Side-chain changes in a minibinder for a stress-response A/B barrel protein

The target was a stress-response A/B barrel domain-containing protein from Tremellales, possibly a single domain of it.

Target sequence: MTIYHVVSFSTADATSLAEITKGLRALKTTCVKPDGKPYIKSLHGGSQTSKEGRDHGMQVAFILEFENDEDLQYYLFTDEVHDQFKTKAGKEYQATGVVVLDFEDGVYPS

Starting minibinder sequence: QDEAERFFDFVLRRYPEELGRLDSQFAQQFALAERYRNNPRFRRDLAVSFFKIFKRKYPEDFARVFKEFQQ

In silico complex, binder last:
Amino acid sequence: MTIYHVVSFSTADATSLAEITKGLRALKTTCVKPDGKPYIKSLHGGSQTSKEGRDHGMQVAFILEFENDEDLQYYLFTDEVHDQFKTKAGKEYQATGVVVLDFEDGVYPS
Amino acid sequence: QDEAERFFDFVLRRYPEELGRLDSQFAQQFALAERYRNNPRFRRDLAVSFFKIFKRKYPEDFARVFKEFQQ
Repeated sequence: MTIYHVVSFSTADATSLAEITKGLRALKTTCVKPDGKPYIKSLHGGSQTSKEGRDHGMQVAFILEFENDEDLQYYLFTDEVHDQFKTKAGKEYQATGVVVLDFEDGVYPS
Repeated sequence: QDEAERFFDFVLRRYPEELGRLDSQFAQQFALAERYRNNPRFRRDLAVSFFKIFKRKYPEDFARVFKEFQQ
């Protein structure tokens, strides 16, 4: 069942924002299982442009698609490339805010 | 690969709480090992990942635990 991973960032400055953006966009092709196969089904994102006053300071957002929960859990906690990106985002890119939402397509609160 | 799996199983028996407190990512990986216990490919991939991450991020703890595993 399709899983979506929604993530948004705020950063200290425009250089940091550009670096986080570049680093996350690269994950589509660099995140692979040990057999070398990519497993992120799709990656979309862009600069935050809403003017409704509900962005909470987030500056860029991404939506990643996974075929199933196993691939999401691999991405979240097992993929070394993603792990190194997370370390860089905190230390080198100075992310100041992160919002993460994970959901299974079509599954809503009862 | 085989060594990484045997080491992961050793850690799960001997040090799950200690290493889970050391790094919350390890706590999550240990929970995933139980959740996907019937998926041998996922467990192998998890074991390989744990081995590489533990060695990279905590080399002194890794050396200590790996030395014990080898005995």

Every structure and binding outcome described here was predicted by computation rather than measured.

The first mutant, Q25N in the binder's second helix, was predicted to strengthen binding greatly. The starting design had no reliable docked position, whereas the mutant settled with N25 against the target's F77 and hydrogen-bonded to its D83. Asparagine keeps glutamine's amide on a shorter, less flexible chain, which may have suited this spot. The mutant became the incumbent, the best design so far.

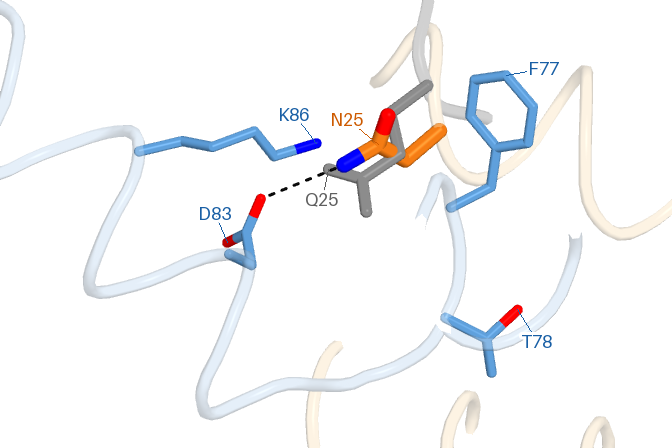
Q25N beside the target's F77, T78, D83 and K86, with the old side chain gray, the new one orange and target residues blue. In every panel, a dashed line is a polar contact in that particular model; only those that persist from model to model count as bonds in the text.

D45Y, in the binder's third helix, was predicted to weaken binding sharply. Tyrosine lay against the target's P34 and Y74, as aspartate had, but the binder's S49 switched its hydrogen bond from Y74 to the backbone of the target's T78. The bulky ring may have nudged the helix without finding a new partner. The incumbent stayed.

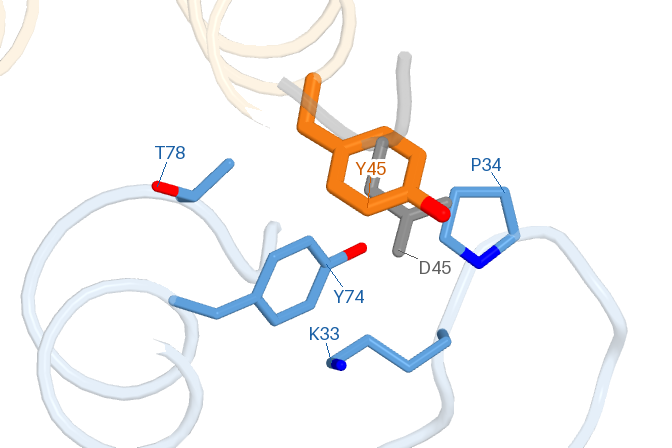
D45Y with the target's K33, P34, Y74 and T78.

The combination N25I, Y36N and R56H was also predicted to weaken binding greatly and was dropped. In the incumbent, N25 and Y36 had hydrogen-bonded to the target's D83 and D69, respectively, and R56 had formed a salt bridge with its E80. The mutant could not be docked with confidence. Isoleucine has no polar group, asparagine lacks tyrosine's reach and histidine is mostly uncharged, so any of the three could have contributed.

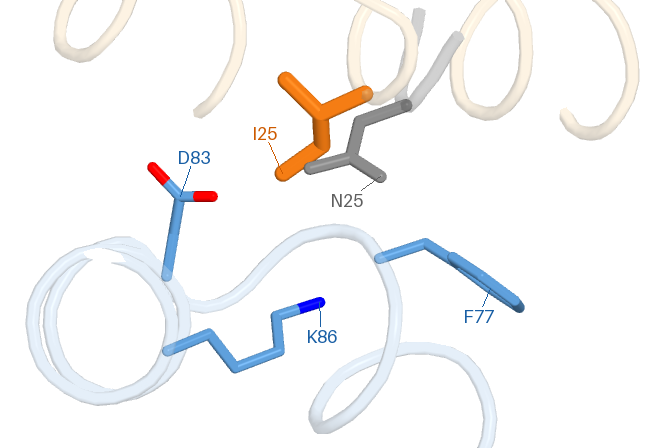
N25I with the target's F77, D83 and K86.

For N25Q, D45L and E68A together, the prediction was much weaker binding, and the incumbent was retained. Q25 hydrogen-bonded to the backbone of the target's F77 instead of to D83, L45 still touched the target's P34 and Y74, and position 68 made no lasting contact in either form. The binder's L46 and V48 came away from the target's T78 and P34, suggesting that the third helix had shifted.

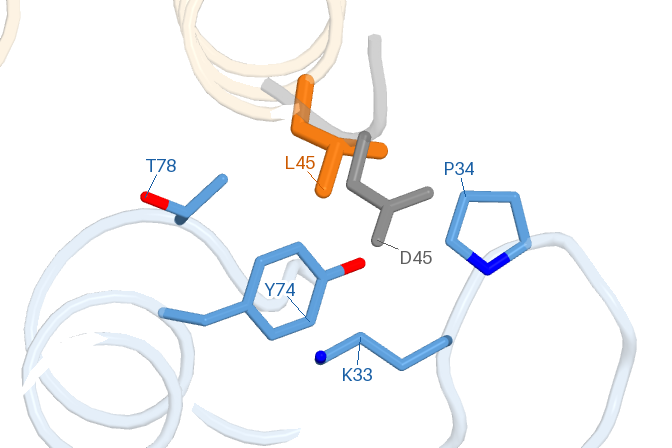
D45L with the target's K33, P34, Y74 and T78.

L46E, in that same helix, was predicted to weaken binding severely. Leucine had rested on the target's T78, and with glutamate no dependable complex emerged. Burying a charge in place of a hydrocarbon is costly, and probably more so on a target surface already rich in acids. Leucine was kept.

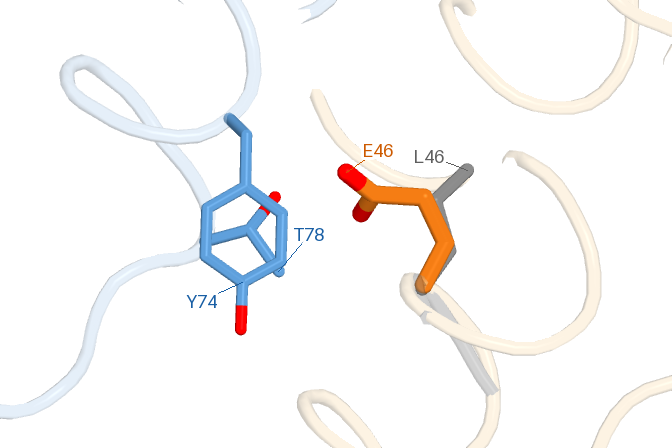
L46E, overlaid on the earlier design's pose, with the target's Y74 and T78.

On its own, D45L was predicted to weaken binding greatly and was rejected. Aspartate had lain against the target's P34 and Y74, but this mutant had no convincing placement. Although proline and tyrosine might seem natural partners for leucine, this result and D45Y suggested that the site preferred a small, charged side chain.

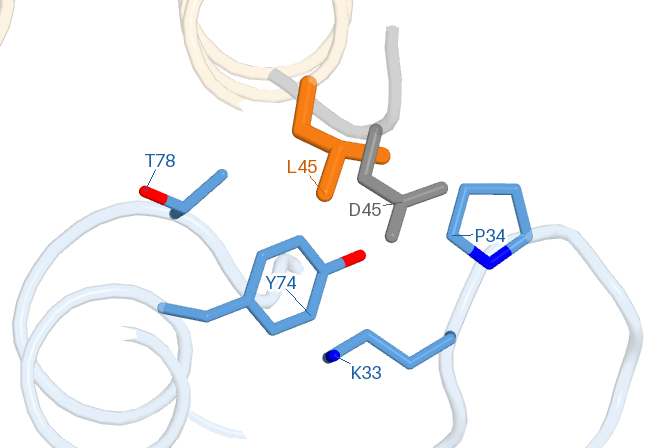
D45L with the target's K33, P34, Y74 and T78.

A large predicted weakening of binding followed K57G, in the binder's third helix. Lysine's salt bridge to the target's D83 disappeared, and glycine made no contact. Farther back along the helix, L46 and V48 lost their contacts, while S49 again turned to the backbone of the target's T78. Glycine may have loosened the helix as well as removing a charge. The incumbent was unchanged.

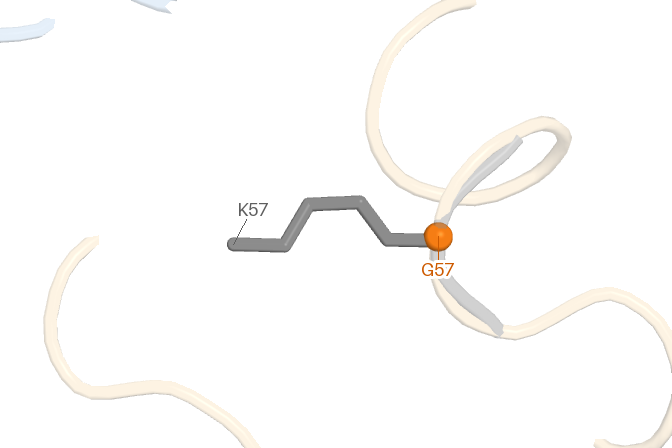
K57G, with the old binder overlaid on the new pose and no target residue near enough to draw.

F42E, D45T and S49A, all in the third helix, were together predicted to weaken binding markedly. E42 lost phenylalanine's contact with the target's E70, possibly through charge repulsion. T45 kept the target's P34 but left its Y74, and A49 touched its T78 in place of serine's hydrogen bond to Y74. The binder's Y36 and N39 also lost their hydrogen bonds. No single mutation could be blamed, and none was kept.

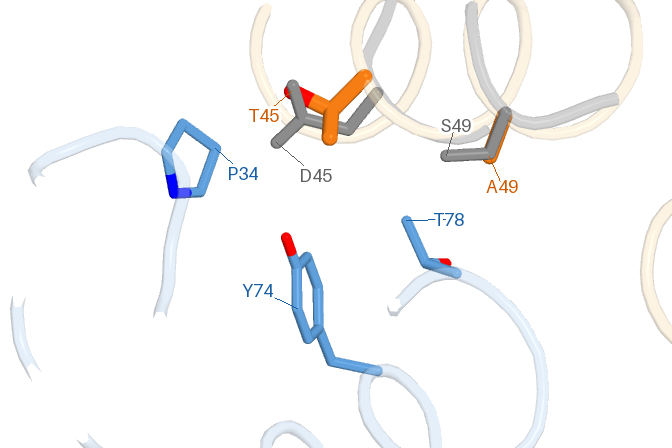
D45T and S49A with the target's P34, Y74 and T78, the old binder overlaid on the new pose.

In the binder's second helix, L32F was predicted to weaken binding substantially. Leucine had touched the target's Q73, and phenylalanine touched both Q73 and F77. The contacts did not explain the loss, although the rigid ring may have fitted awkwardly. The incumbent kept its leucine.

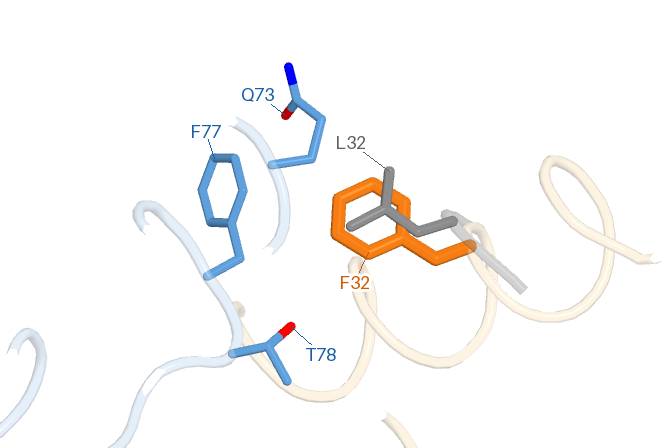
L32F with the target's Q73, F77 and T78.

F42H was likewise predicted to weaken binding greatly and was discarded. Phenylalanine had lain against the target's E70, and with histidine the binder's position became uncertain. A smaller, more polar ring was evidently a poor substitute, perhaps because the contact relied on nonpolar surface meeting the glutamate's carbon chain.

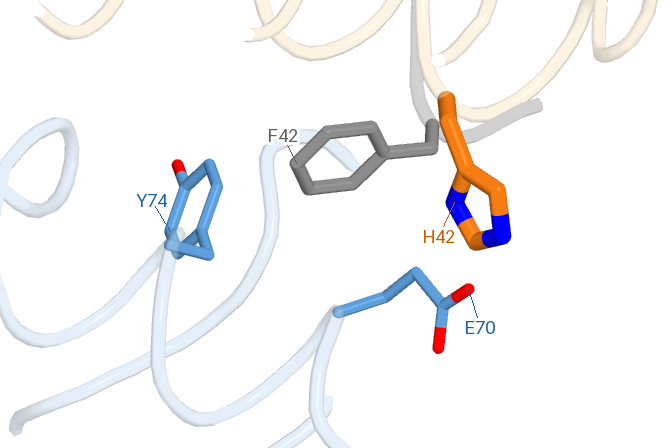
F42H with the target's E70 and Y74.

The mutant carrying N25Q, Q28R, K52N and E60A was predicted to bind far more weakly, so the incumbent remained. N25 and Q28 had both contacted the target's F77, K52 had only grazed its E80, and E60 had no lasting contact. The mutant gave no trustworthy complex. Disturbance around F77 was a plausible cause, but the mutations were not separated.

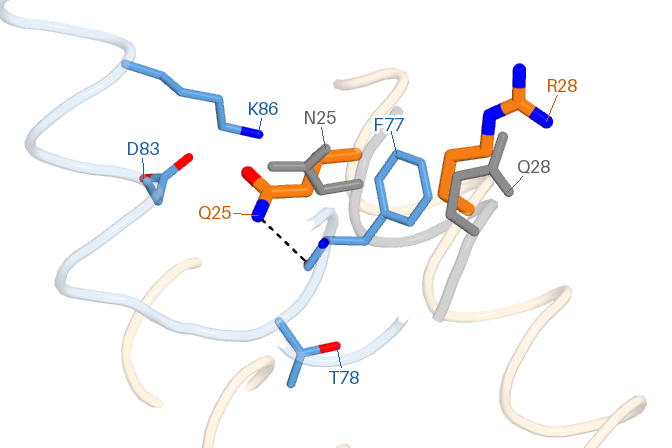
N25Q and Q28R with the target's F77, T78, D83 and K86.

S49G was predicted to strengthen binding and gave a new incumbent. Serine had pressed against the target's Y74 and hydrogen-bonded to it, whereas glycine merely brushed Y74 and T78. However, the binder's D45 gained a salt bridge to the target's K33, and its I53 came onto T78. Removing the side chain probably let the third helix sit closer, which could outweigh both the lost hydrogen bond and glycine's usual cost in a helix.

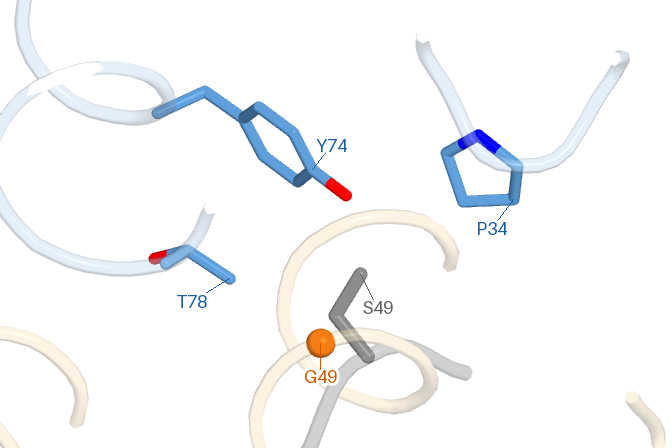
S49G with the target's P34, Y74 and T78.

R14N, in the binder's first helix, was predicted to leave binding essentially unchanged. Neither arginine nor asparagine made steady contact with the target, which fitted the neutral result. The mutation was not carried forward.

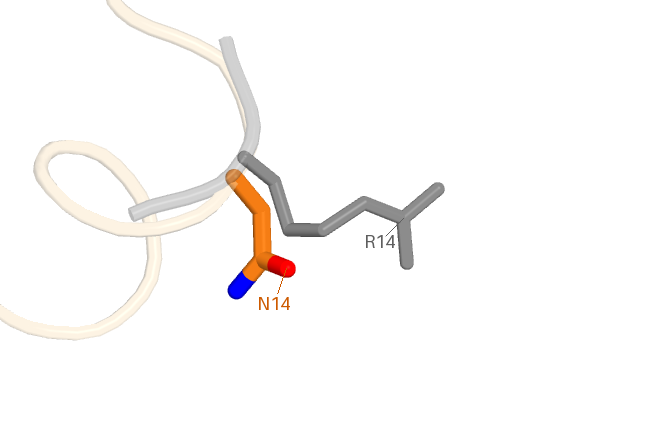
R14N, with no target residue near enough to draw.

Combining Q28W, N39A, G49L and R56K was predicted to weaken binding drastically. Q28 had lain on the target's F77, the loop residue N39 had hydrogen-bonded to its E70, and R56 had formed salt bridges with its E80 and D83. The mutant had no reliable binding position. Leucine at 49 may have crowded the close approach that glycine allowed, although the other mutations also altered contacting residues. All were dropped.

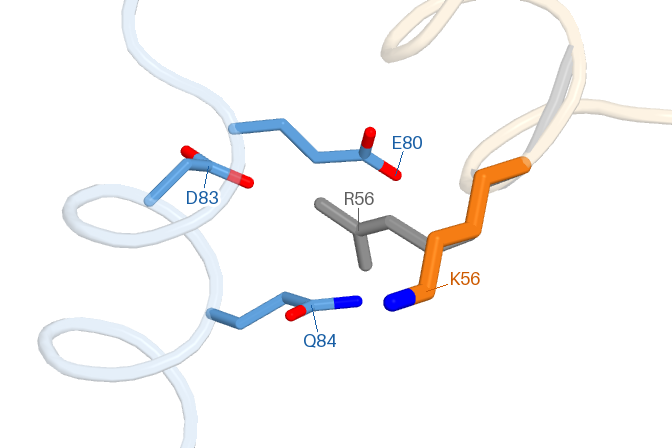
R56K, overlaid on the earlier design's pose, with the target's E80, D83 and Q84.

F26M, R35K, F51T and D61I were jointly predicted to strengthen binding, and this mutant became the incumbent. The binder's K35 preserved arginine's salt bridge to the target's D69, while the other three positions had no steady target contact before or after. The binder's L32 gained contact with the target's F77, but D45 and K57 lost their salt bridges, so neither bridge appeared indispensable. The contacts offered no clear explanation, and altered packing within the binder was one possibility.

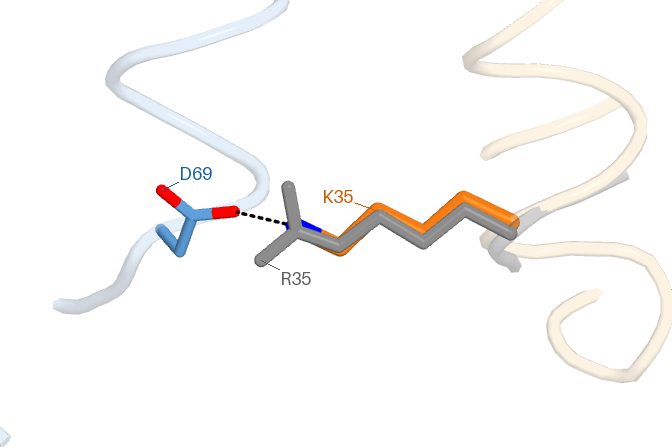
R35K with the target's D69.

L46F was predicted to weaken binding and was not adopted. Phenylalanine rested on the target's T78 just as leucine had, so no lost contact accounted for the result. Taken with L46E, it suggested that this position needed leucine's size and shape as well as its nonpolar character.

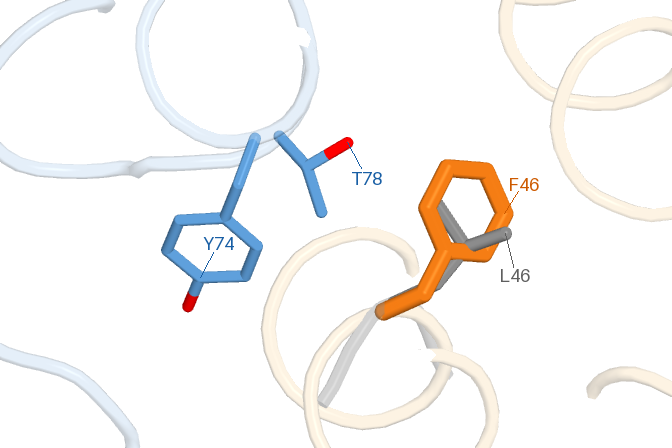
L46F with the target's Y74 and T78.

K52A, in the third helix, made little difference to predicted binding. Lysine had lain against the target's E80 without forming a salt bridge, and alanine scarcely reached it. That contact apparently contributed little, despite the opposite charges. The incumbent kept K52.

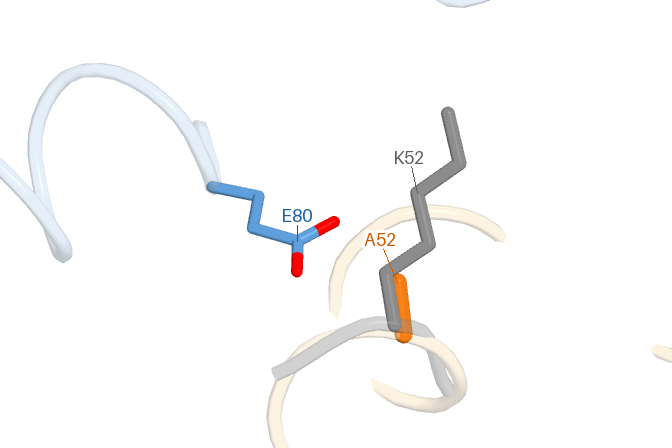
K52A with the target's E80.

The set D2S, P16R and Q29M was predicted to strengthen binding and replaced the incumbent. Positions 2 and 16 made no steady target contact in either form. In the second helix, Q29 had touched the target's F77 and hydrogen-bonded to its backbone; M29 gave up that bond but spread across F77 and T78. The binder's N25 meanwhile gained contact with F77 and a hydrogen bond to its backbone. Flexible, nonpolar methionine plausibly suited this patch, but its effect was not isolated from the other mutations.

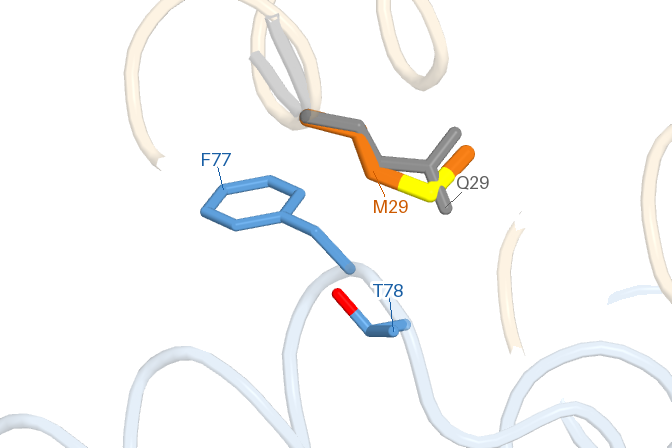
Q29M with the target's F77 and T78.

Y36H, also in the second helix, was predicted to weaken binding. Histidine kept tyrosine's contact with the target's E70 but lost the hydrogen bond to its D69, probably because the shorter side chain could not reach as far as tyrosine's hydroxyl. The incumbent was retained.

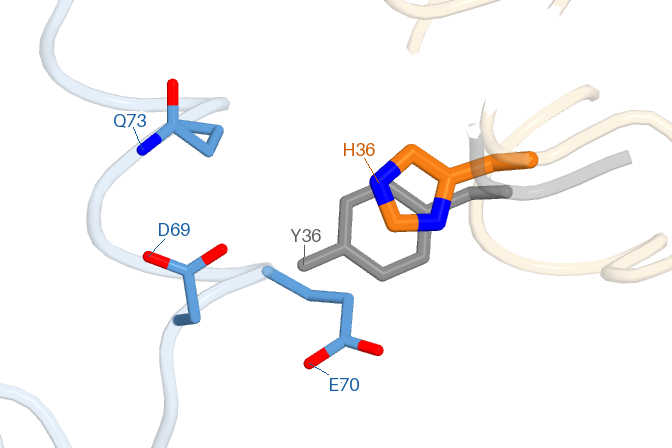
Y36H with the target's D69, E70 and Q73.

The best design overall carried D2S, P16R, Q25N, F26M, Q29M, R35K, S49G, F51T and D61I. It had a confidently modelled interface and was predicted to bind far more strongly than the starting design.

Final minibinder sequence: QSEAERFFDFVLRRYREELGRLDSNMAQMFALAEKYRNNPRFRRDLAVGFTKIFKRKYPEIFARVFKEFQQ

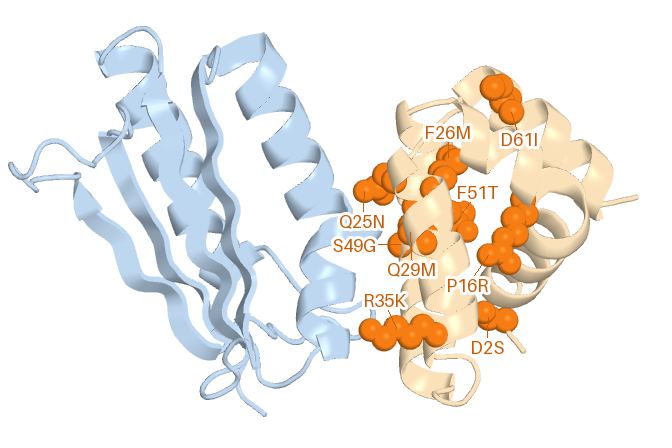
The whole final complex, with the target pale blue, the binder pale orange and side chains that differ from the start as orange spheres.

The predictions favored a binder that covered the target's Y74, F77 and T78 with its second and third helices and offered polar partners to the surrounding acids. Around F77, the preferred binder residues were a short amide at 25, Q28, leucine at 32 and, with less certain credit, methionine at 29. The third helix did best with phenylalanine at 42 against the target's E70 and Y74, aspartate at 45 against P34 and Y74, leucine at 46 against T78, and glycine at 49, where the absence of a side chain seemed to allow a close fit. The binder's V48 and I53 extended this nonpolar surface.

At the edges, the favored design met the target's D69 with a positive charge at 35 and a long hydrogen-bond donor, tyrosine, at 36. The binder's N39 hydrogen-bonded to the target's E70, R41 paired with its D35, and R56 with its E80 and D83, although none of these was tested alone. Binder positions 14 and 52 tolerated the substitutions tried. The predictions disfavored larger aromatic rings at 32 and 46, bulky hydrophobic residues at 45, an acid at 46, histidine at 36 or 42, and glycine at 57. On this surface, a well-fitted side chain generally did more for predicted binding than a bigger one.